# Nanobody variants against an XRE family transcriptional regulator

Target, an XRE family transcriptional regulator: MKTLDSFVEEYERIQPEMDVIRAIVDARISQNLTQKQLAERTGINQADISKLENGTRNPSLNLLKRLAEGMGMVLKIEFVPKAKV

Starting nanobody, numbered sequentially along its chain: QVQLVESGGGLVQPGGSLRLSCAASGFTISSYLTYWVRQAPGKGPEWIAVIFESGHIYRTDSTKGRFTISRDNAKNTLYLQMTSLKPEDTALYYCAKEDSSGRYVFYRGPGTQVTVSS

Predicted structure:
């Protein structure tokens, strides 16, 4: 099946946000936490966690640090070169 | 070999509902990120909703909660439930799967046409 160039561009546009959301959700699930339980651990409002995971709120660095601390995890951020096409 | 085949499109009046299906073969649907993308005439593609391997759903604001992605692992099938359809939703709808290489490579089907006629 043929992939259009514009489909690749649309995917690349949303990929960083999707990667952050996937990482947050995967981390929470790996710790066997509901959104409510994560809220309790971090002091972050459950509604804000829900909005973050649903993509309606862009997380600040401070918010990501609080999430990592509450989950007992280390926050690591990388910038990687784009793959040649 | 990986295949995705969309179905369930058609002509519908504004305010109507449709459920799109995407039959997957050659891979286990719950093992990969899968999603729906649409392309309206004269416009670029627009992703709509994604379901992660974990089952968590992430959706675009543009549909205002009118569209719901889901999957049936036993049937290896992805769904898009559309409600309150508007003429602006007229588009070719594709399901897609992220490739395991993680290099912005994905598979998609031929698409299914949804036409919302006022």
């Amino acid at each position: 099946m043929k992939t259009l160039d514009s489909f690749v561009e649309e995917y690349e546009r949303i990929q960083p946000e999707m990667d952050v959301i996937r990482a947050i959700v995967d981390a929470r699930i790996s710790q066997n936490l509901t959104q409510k339980q994560l809220a309790e651990r971090t002091g972050i409002n459950q509604a804000d966690i829900s909005k973050l995971e649903n993509g309606t709120r862009n997380p600040s660095l401070n918010l990501l640090k609080r999430l990592a601390e509450g989950m007992g995890m280390v926050l690591k951020i990388e910038f990687v070169p784009k793959a040649k096409v | 070999q990986v295949q995705l085949v969309e179905s369930g499109g058609g002509l519908v009046q504004p305010g109507g509902s449709l459920r799109l299906s995407c039959a997957a073969s050659g891979f286990t649907i719950s093992s990969y990120l899968t999603y729906w993308v649409r392309q309206a005439p004269g416009k670029g593609p627009e992703w709509i909703a994604v379901i992660f391997e974990s089952g968590h759903i992430y959706r675009t604001d543009s549909t205002k909660g009118r569209f719901t992605i889901s999957r049936d692992n036993a049937k290896n099938t992805l769904y898009l439930q559309m409600t309150s359809l508007k003429p602006e939703d007229t588009a070719l709808y594709y399901c897609a799967k992220e490739d395991s290489s993680g290099r912005y490579v994905f598979y998609r089907g031929p698409g299914t046409q949804v036409t919302v006629s006022s």

Every structure and binding effect described here was computed rather than measured.

## CDR2 and the CDR3 loop

The first variant, E53W in CDR2, was a poorer predicted binder than the starting design, which remained the baseline. The binder's Glu53 had only grazed target Arg22, and with tryptophan there the complex could not be placed reliably. Losing a negative charge near the arginine, or adding so much bulk, may have been the cost.

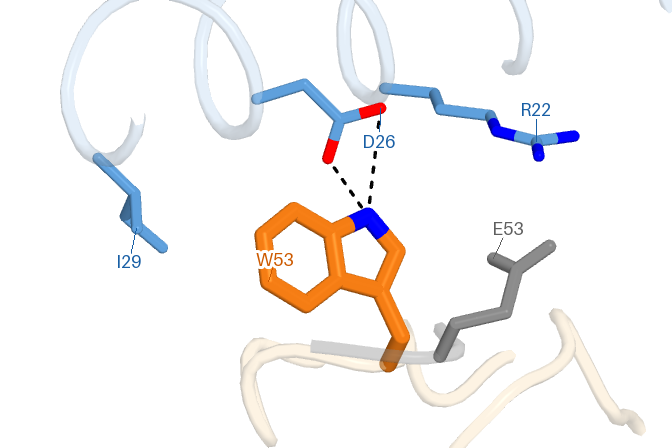
E53W beside target Arg22, Asp26 and Ile29, with the old side chain gray, the new one orange and target residues blue. Throughout, dashed lines are the polar contacts of just the one model drawn; the description keeps to bonds found in a majority of the models.

H56M, also in CDR2, gave a poorer predicted binder. The binder's His56 had rested against target Val25 and Glu53, hydrogen bonding to the latter's backbone. Methionine cannot replace that bond, a plausible explanation, though the variant had no dependable pose to check it against.

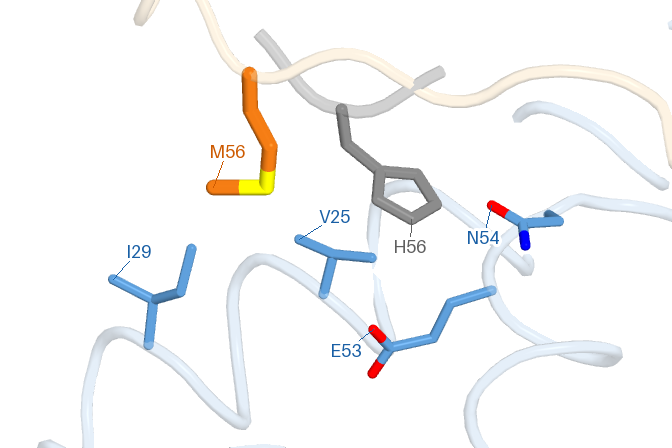
H56M with target Val25, Ile29, Glu53 and Asn54.

In CDR3, Y104F made a comparable predicted binder and was not kept. The binder's Tyr104 had lain against target Glu12 and Gln15, with a hydrogen bond to Gln15. Lacking the hydroxyl, the ring instead met target Tyr11, Glu12 and Lys82, so that bond appeared dispensable.

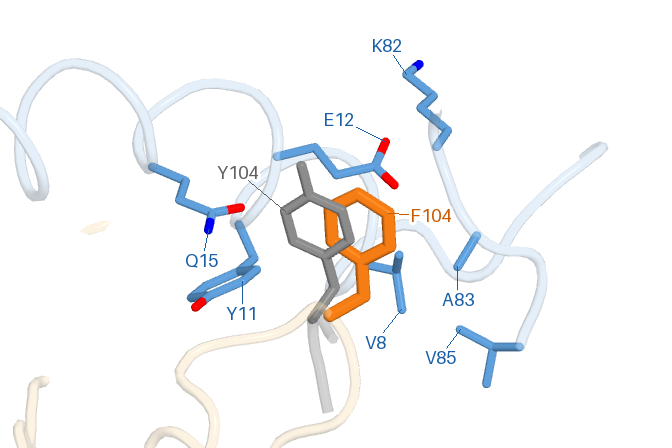
Y104F among target residues including Tyr11, Glu12, Gln15 and Lys82.

Back in CDR2, the H56F variant was a poorer predicted binder, and its pose was uncertain. Phenylalanine offered a ring for target Val25 but nothing to bond with the backbone of target Glu53. Aromatic character alone seemed insufficient here.

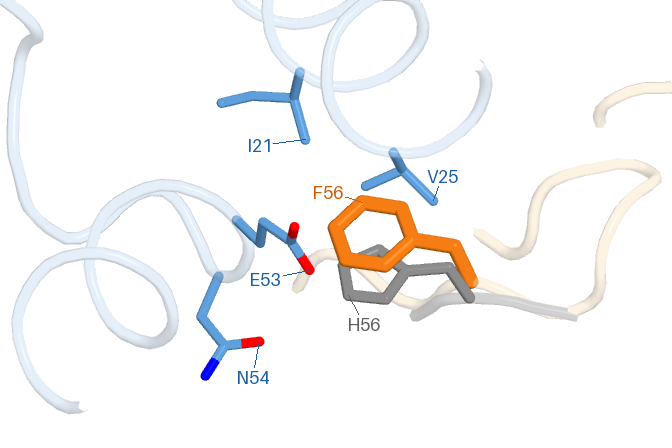
H56F superposed on the earlier pose, with target Ile21, Val25, Glu53 and Asn54.

With G102S in CDR3, the nanobody was neither a better nor a poorer predicted binder, and the baseline stood. Neither glycine nor serine made a lasting contact with the target, consistent with a position outside the interface.

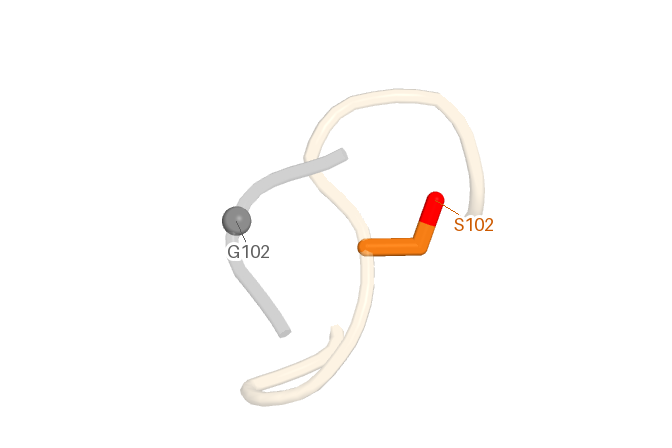
G102S, with no target residue near enough to draw.

S54R in CDR2 produced a similar predicted binder and was not carried forward. The binder's Ser54 had skimmed target Val25, Asp26 and Ile29, whereas arginine packed against the last two and formed a salt bridge with Asp26. Meanwhile, binder His56 lost both its packing and its hydrogen bond with target Glu53, which may have cancelled the gain.

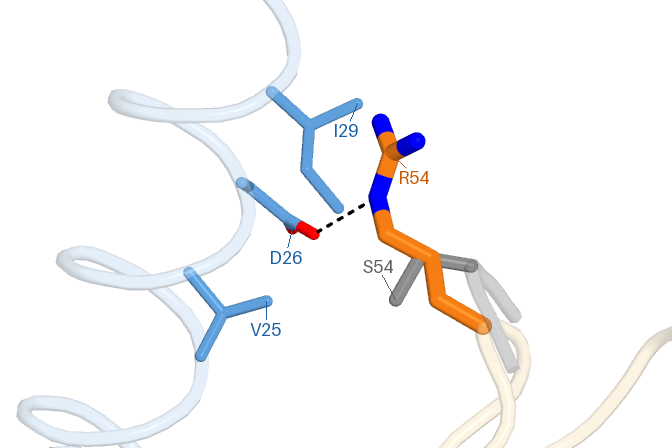
S54R with target Val25, Asp26 and Ile29.

A poorer predicted binder came from F52T in the same loop. The binder's Phe52 had covered target Ile21 and Arg22, and the threonine variant yielded no trustworthy pose. A short, partly polar side chain probably could not cover that stretch of helix as the ring had.

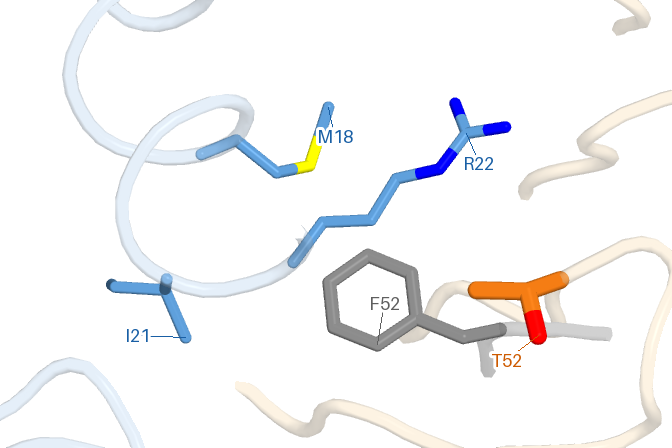
F52T with target Met18, Ile21 and Arg22.

## CDR3 and the patch around target Met18

Y104S in CDR3 gave a better predicted binder and became the baseline. Serine gave up the tyrosine's contacts with target Glu12 and Gln15 and made no steady ones of its own. Elsewhere, binder Glu98 settled against target Tyr11 and drew near the like-charged Asp19, while binder Phe106 stopped packing against target Thr3. Those same shifts had accompanied Y104F without benefit, so they did not explain the result. Removing a bulky ring may simply have let the loop sit more comfortably.

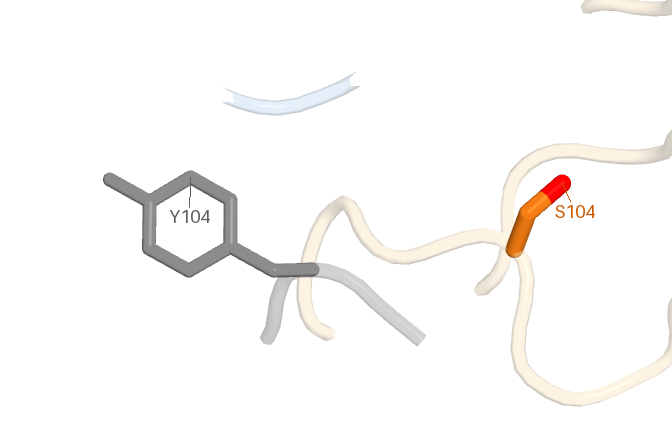
Y104S, with the earlier binder superposed on the variant's pose and no target residue near enough to draw.

Adding F106M, also in CDR3, made a better predicted binder, and this change too was kept. In the starting design, binder Phe106 had touched target Thr3, Phe7 and Val8, but in the Ser104 baseline it had no persistent contact. Methionine had none either, leaving the improvement unexplained by contacts.

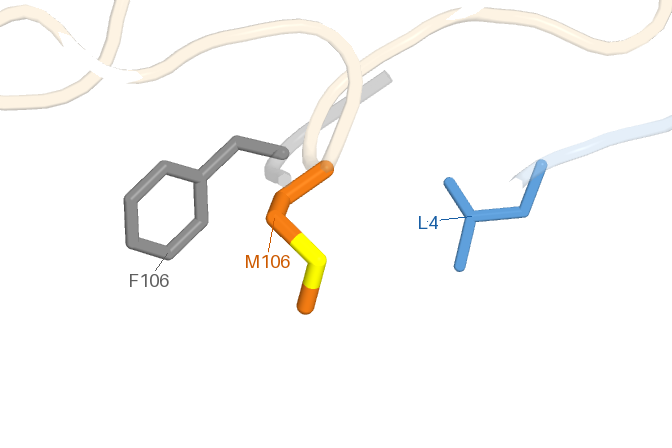
F106M near target Leu4, with the earlier binder superposed on the variant's pose.

The double change Y58V/V105A, spanning CDR2 and CDR3, yielded a far better predicted binder, and both changes entered the baseline. The binder's Tyr58 had lain across target Met18, Asn54 and Gly55, whereas valine sat against Met18 and Ile21, a hydrophobic pair suited to a compact aliphatic side chain. Binder position 105 made no steady contact before or after. The contacts pointed toward position 58, but neither change was tested alone, so the credit could not be assigned.

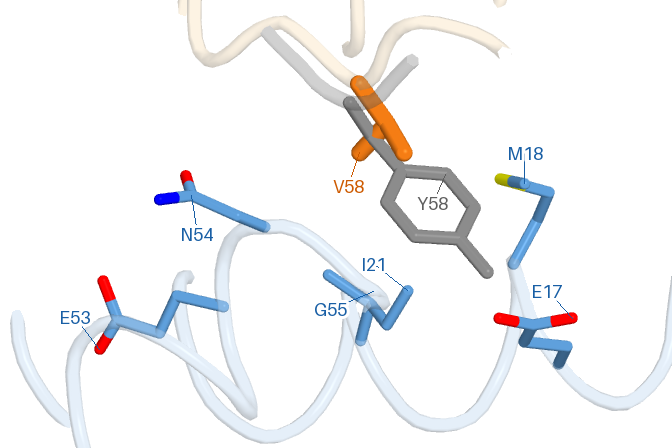
Y58V among target residues including Met18, Ile21, Asn54 and Gly55.

## Along the target from Tyr11 to Val25

Against this baseline, E98V in CDR3 was a poorer predicted binder. The binder's Glu98 had packed against and hydrogen bonded to target Tyr11, and formed a salt bridge with target Arg22. Valine retained only the packing. The polar interactions were apparently worth more than any relief from repulsion by target Asp19.

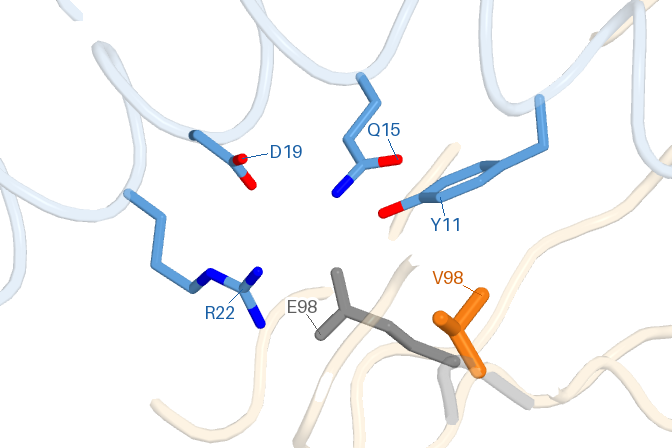
E98V with target Tyr11, Gln15, Asp19 and Arg22.

H56I in CDR2 left the nanobody a far poorer predicted binder. Isoleucine still touched target Val25 but lost the packing and backbone hydrogen bond with target Glu53. New contacts from binder Leu33 to target Tyr11 and from binder Val58 to target Asn54 did not compensate. Together with methionine and phenylalanine, this suggested that the site needed histidine's polar ring more than hydrophobic bulk.

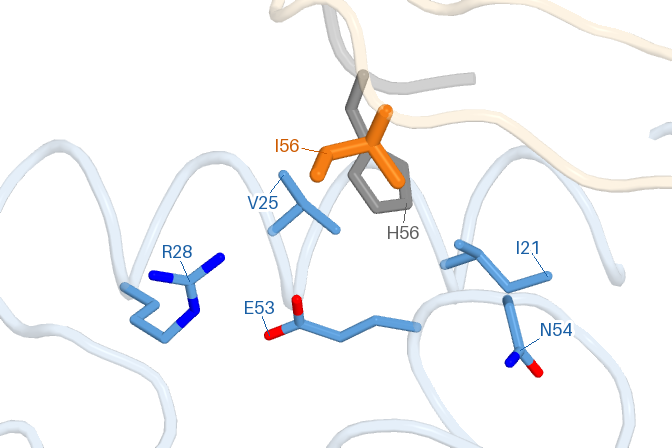
H56I with target Ile21, Val25, Arg28, Glu53 and Asn54.

The CDR3 change R103V resulted in an essentially equivalent predicted binder and was not retained. Arginine had made only glancing contact with target Tyr11, Gln15, Val80, Lys82 and Ala83, and valine merely brushed target Glu12 and Gln15. Neither seemed to contribute much.

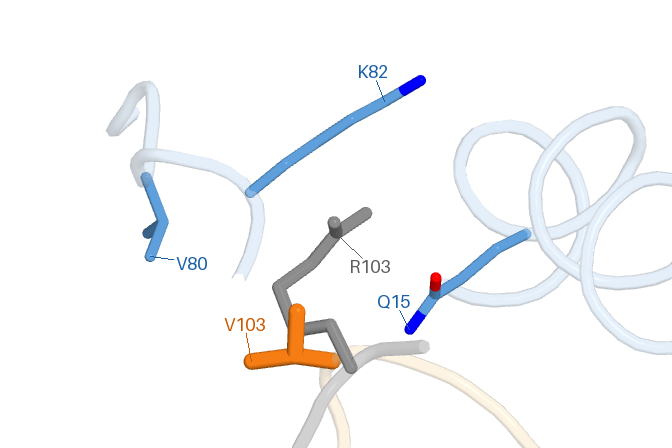
R103V with target Gln15, Val80 and Lys82.

In CDR1, Y35D produced a far poorer predicted binder. The binder's Tyr35 had packed against target Tyr11, and aspartate kept that contact and even added a hydrogen bond. However, binder Val50 and Phe52 lost touch with target Met18, as did framework Gln39 with target Phe7. Burying a charge in place of a ring probably cost more than the bond returned and disturbed the wider packing.

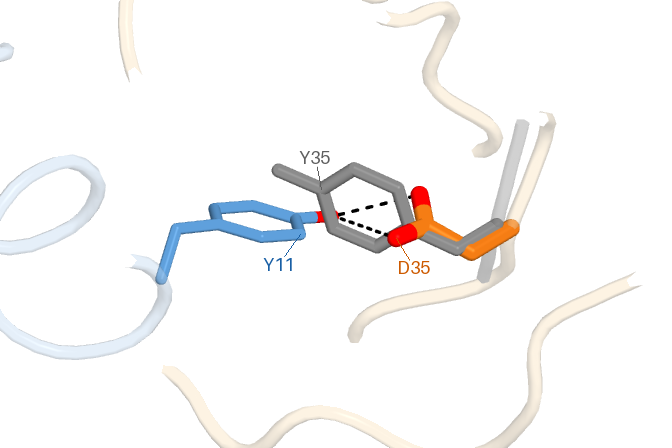
Y35D beside target Tyr11.

E98L in CDR3 made for a poorer predicted binder. Like valine, leucine lay against target Tyr11 without glutamate's hydrogen bond or its salt bridge to target Arg22. Two hydrophobic side chains of different size had now fallen short, suggesting that polar chemistry was what this position supplied.

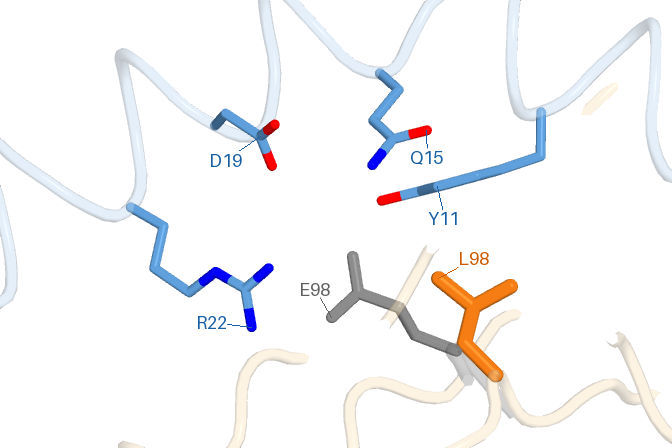
E98L with target Tyr11, Gln15, Asp19 and Arg22.

Y35D/I57L, pairing changes in CDR1 and CDR2, was a far poorer predicted binder than the baseline. Aspartate again added a hydrogen bond to the packing that tyrosine had made with target Tyr11, but binder Glu98 lost its own bond to that residue, and binder Gln39 left target Phe7. A new salt bridge from binder Arg103 to target Asp19 did not rescue it. Binder position 57 only traded a faint contact with target Glu53 for one with Asn54. Given its effect alone, Y35D was the likely cause.

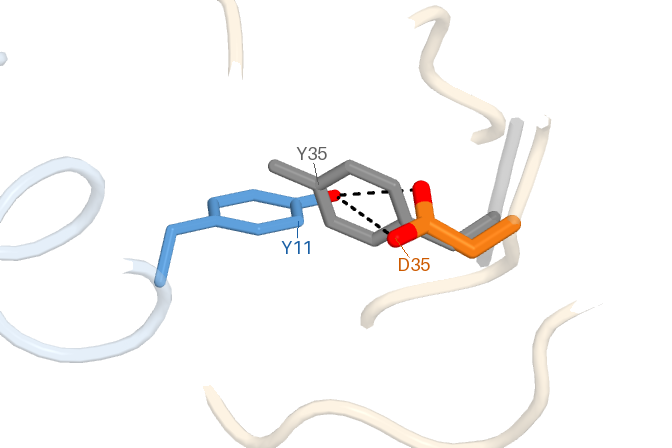
Y35D in the Y35D/I57L variant, beside target Tyr11.

## The whole interface

The best design carried Y58V/Y104S/V105A/F106M and was a far better predicted binder than the start, with a confidently modelled interface.

Its sequence: QVQLVESGGGLVQPGGSLRLSCAASGFTISSYLTYWVRQAPGKGPEWIAVIFESGHIVRTDSTKGRFTISRDNAKNTLYLQMTSLKPEDTALYYCAKEDSSGRSAMYRGPGTQVTVSS

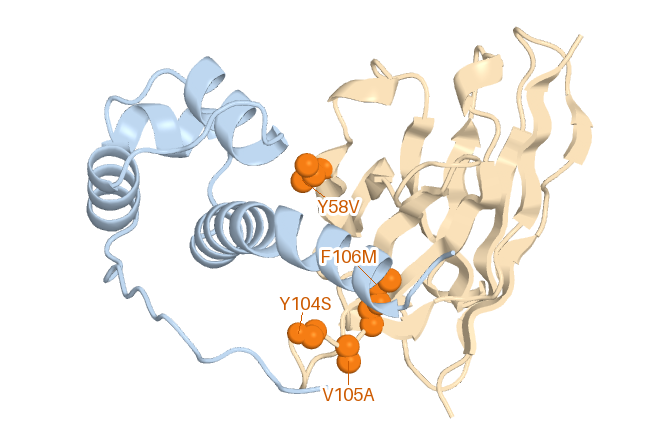
The final complex, with the target pale blue, the binder pale orange and side chains that differ from the start as orange spheres.

The predictions favored broad hydrophobic coverage of the target's helices. The binder's framework residues Val37, Gln39, Pro45, Tyr94 and Arg108 surrounded target Phe7, and its Trp47 lay along target Glu10, Ile14 and Met18, though none of these was varied. Among the tested binder positions, aromatic rings were preferred at 35, against target Tyr11, and at 52, against target Met18, Ile21 and Arg22. A compact valine at 58, introduced together with Ala105, fitted beside target Met18 and Ile21.

They also favored two polar anchors on the binder: His56, bonding to the backbone of target Glu53, and Glu98, engaging target Tyr11 and Arg22. The binder's Glu53 added another salt bridge to that arginine in the final model. In CDR3, serine at 104 and methionine at 106 did better than the original aromatics despite making no steady contact. The changes to avoid, by these predictions, were hydrophobic replacements at binder positions 53, 56 and 98, and trading the ring at 35 or 52 for a short charged or polar side chain.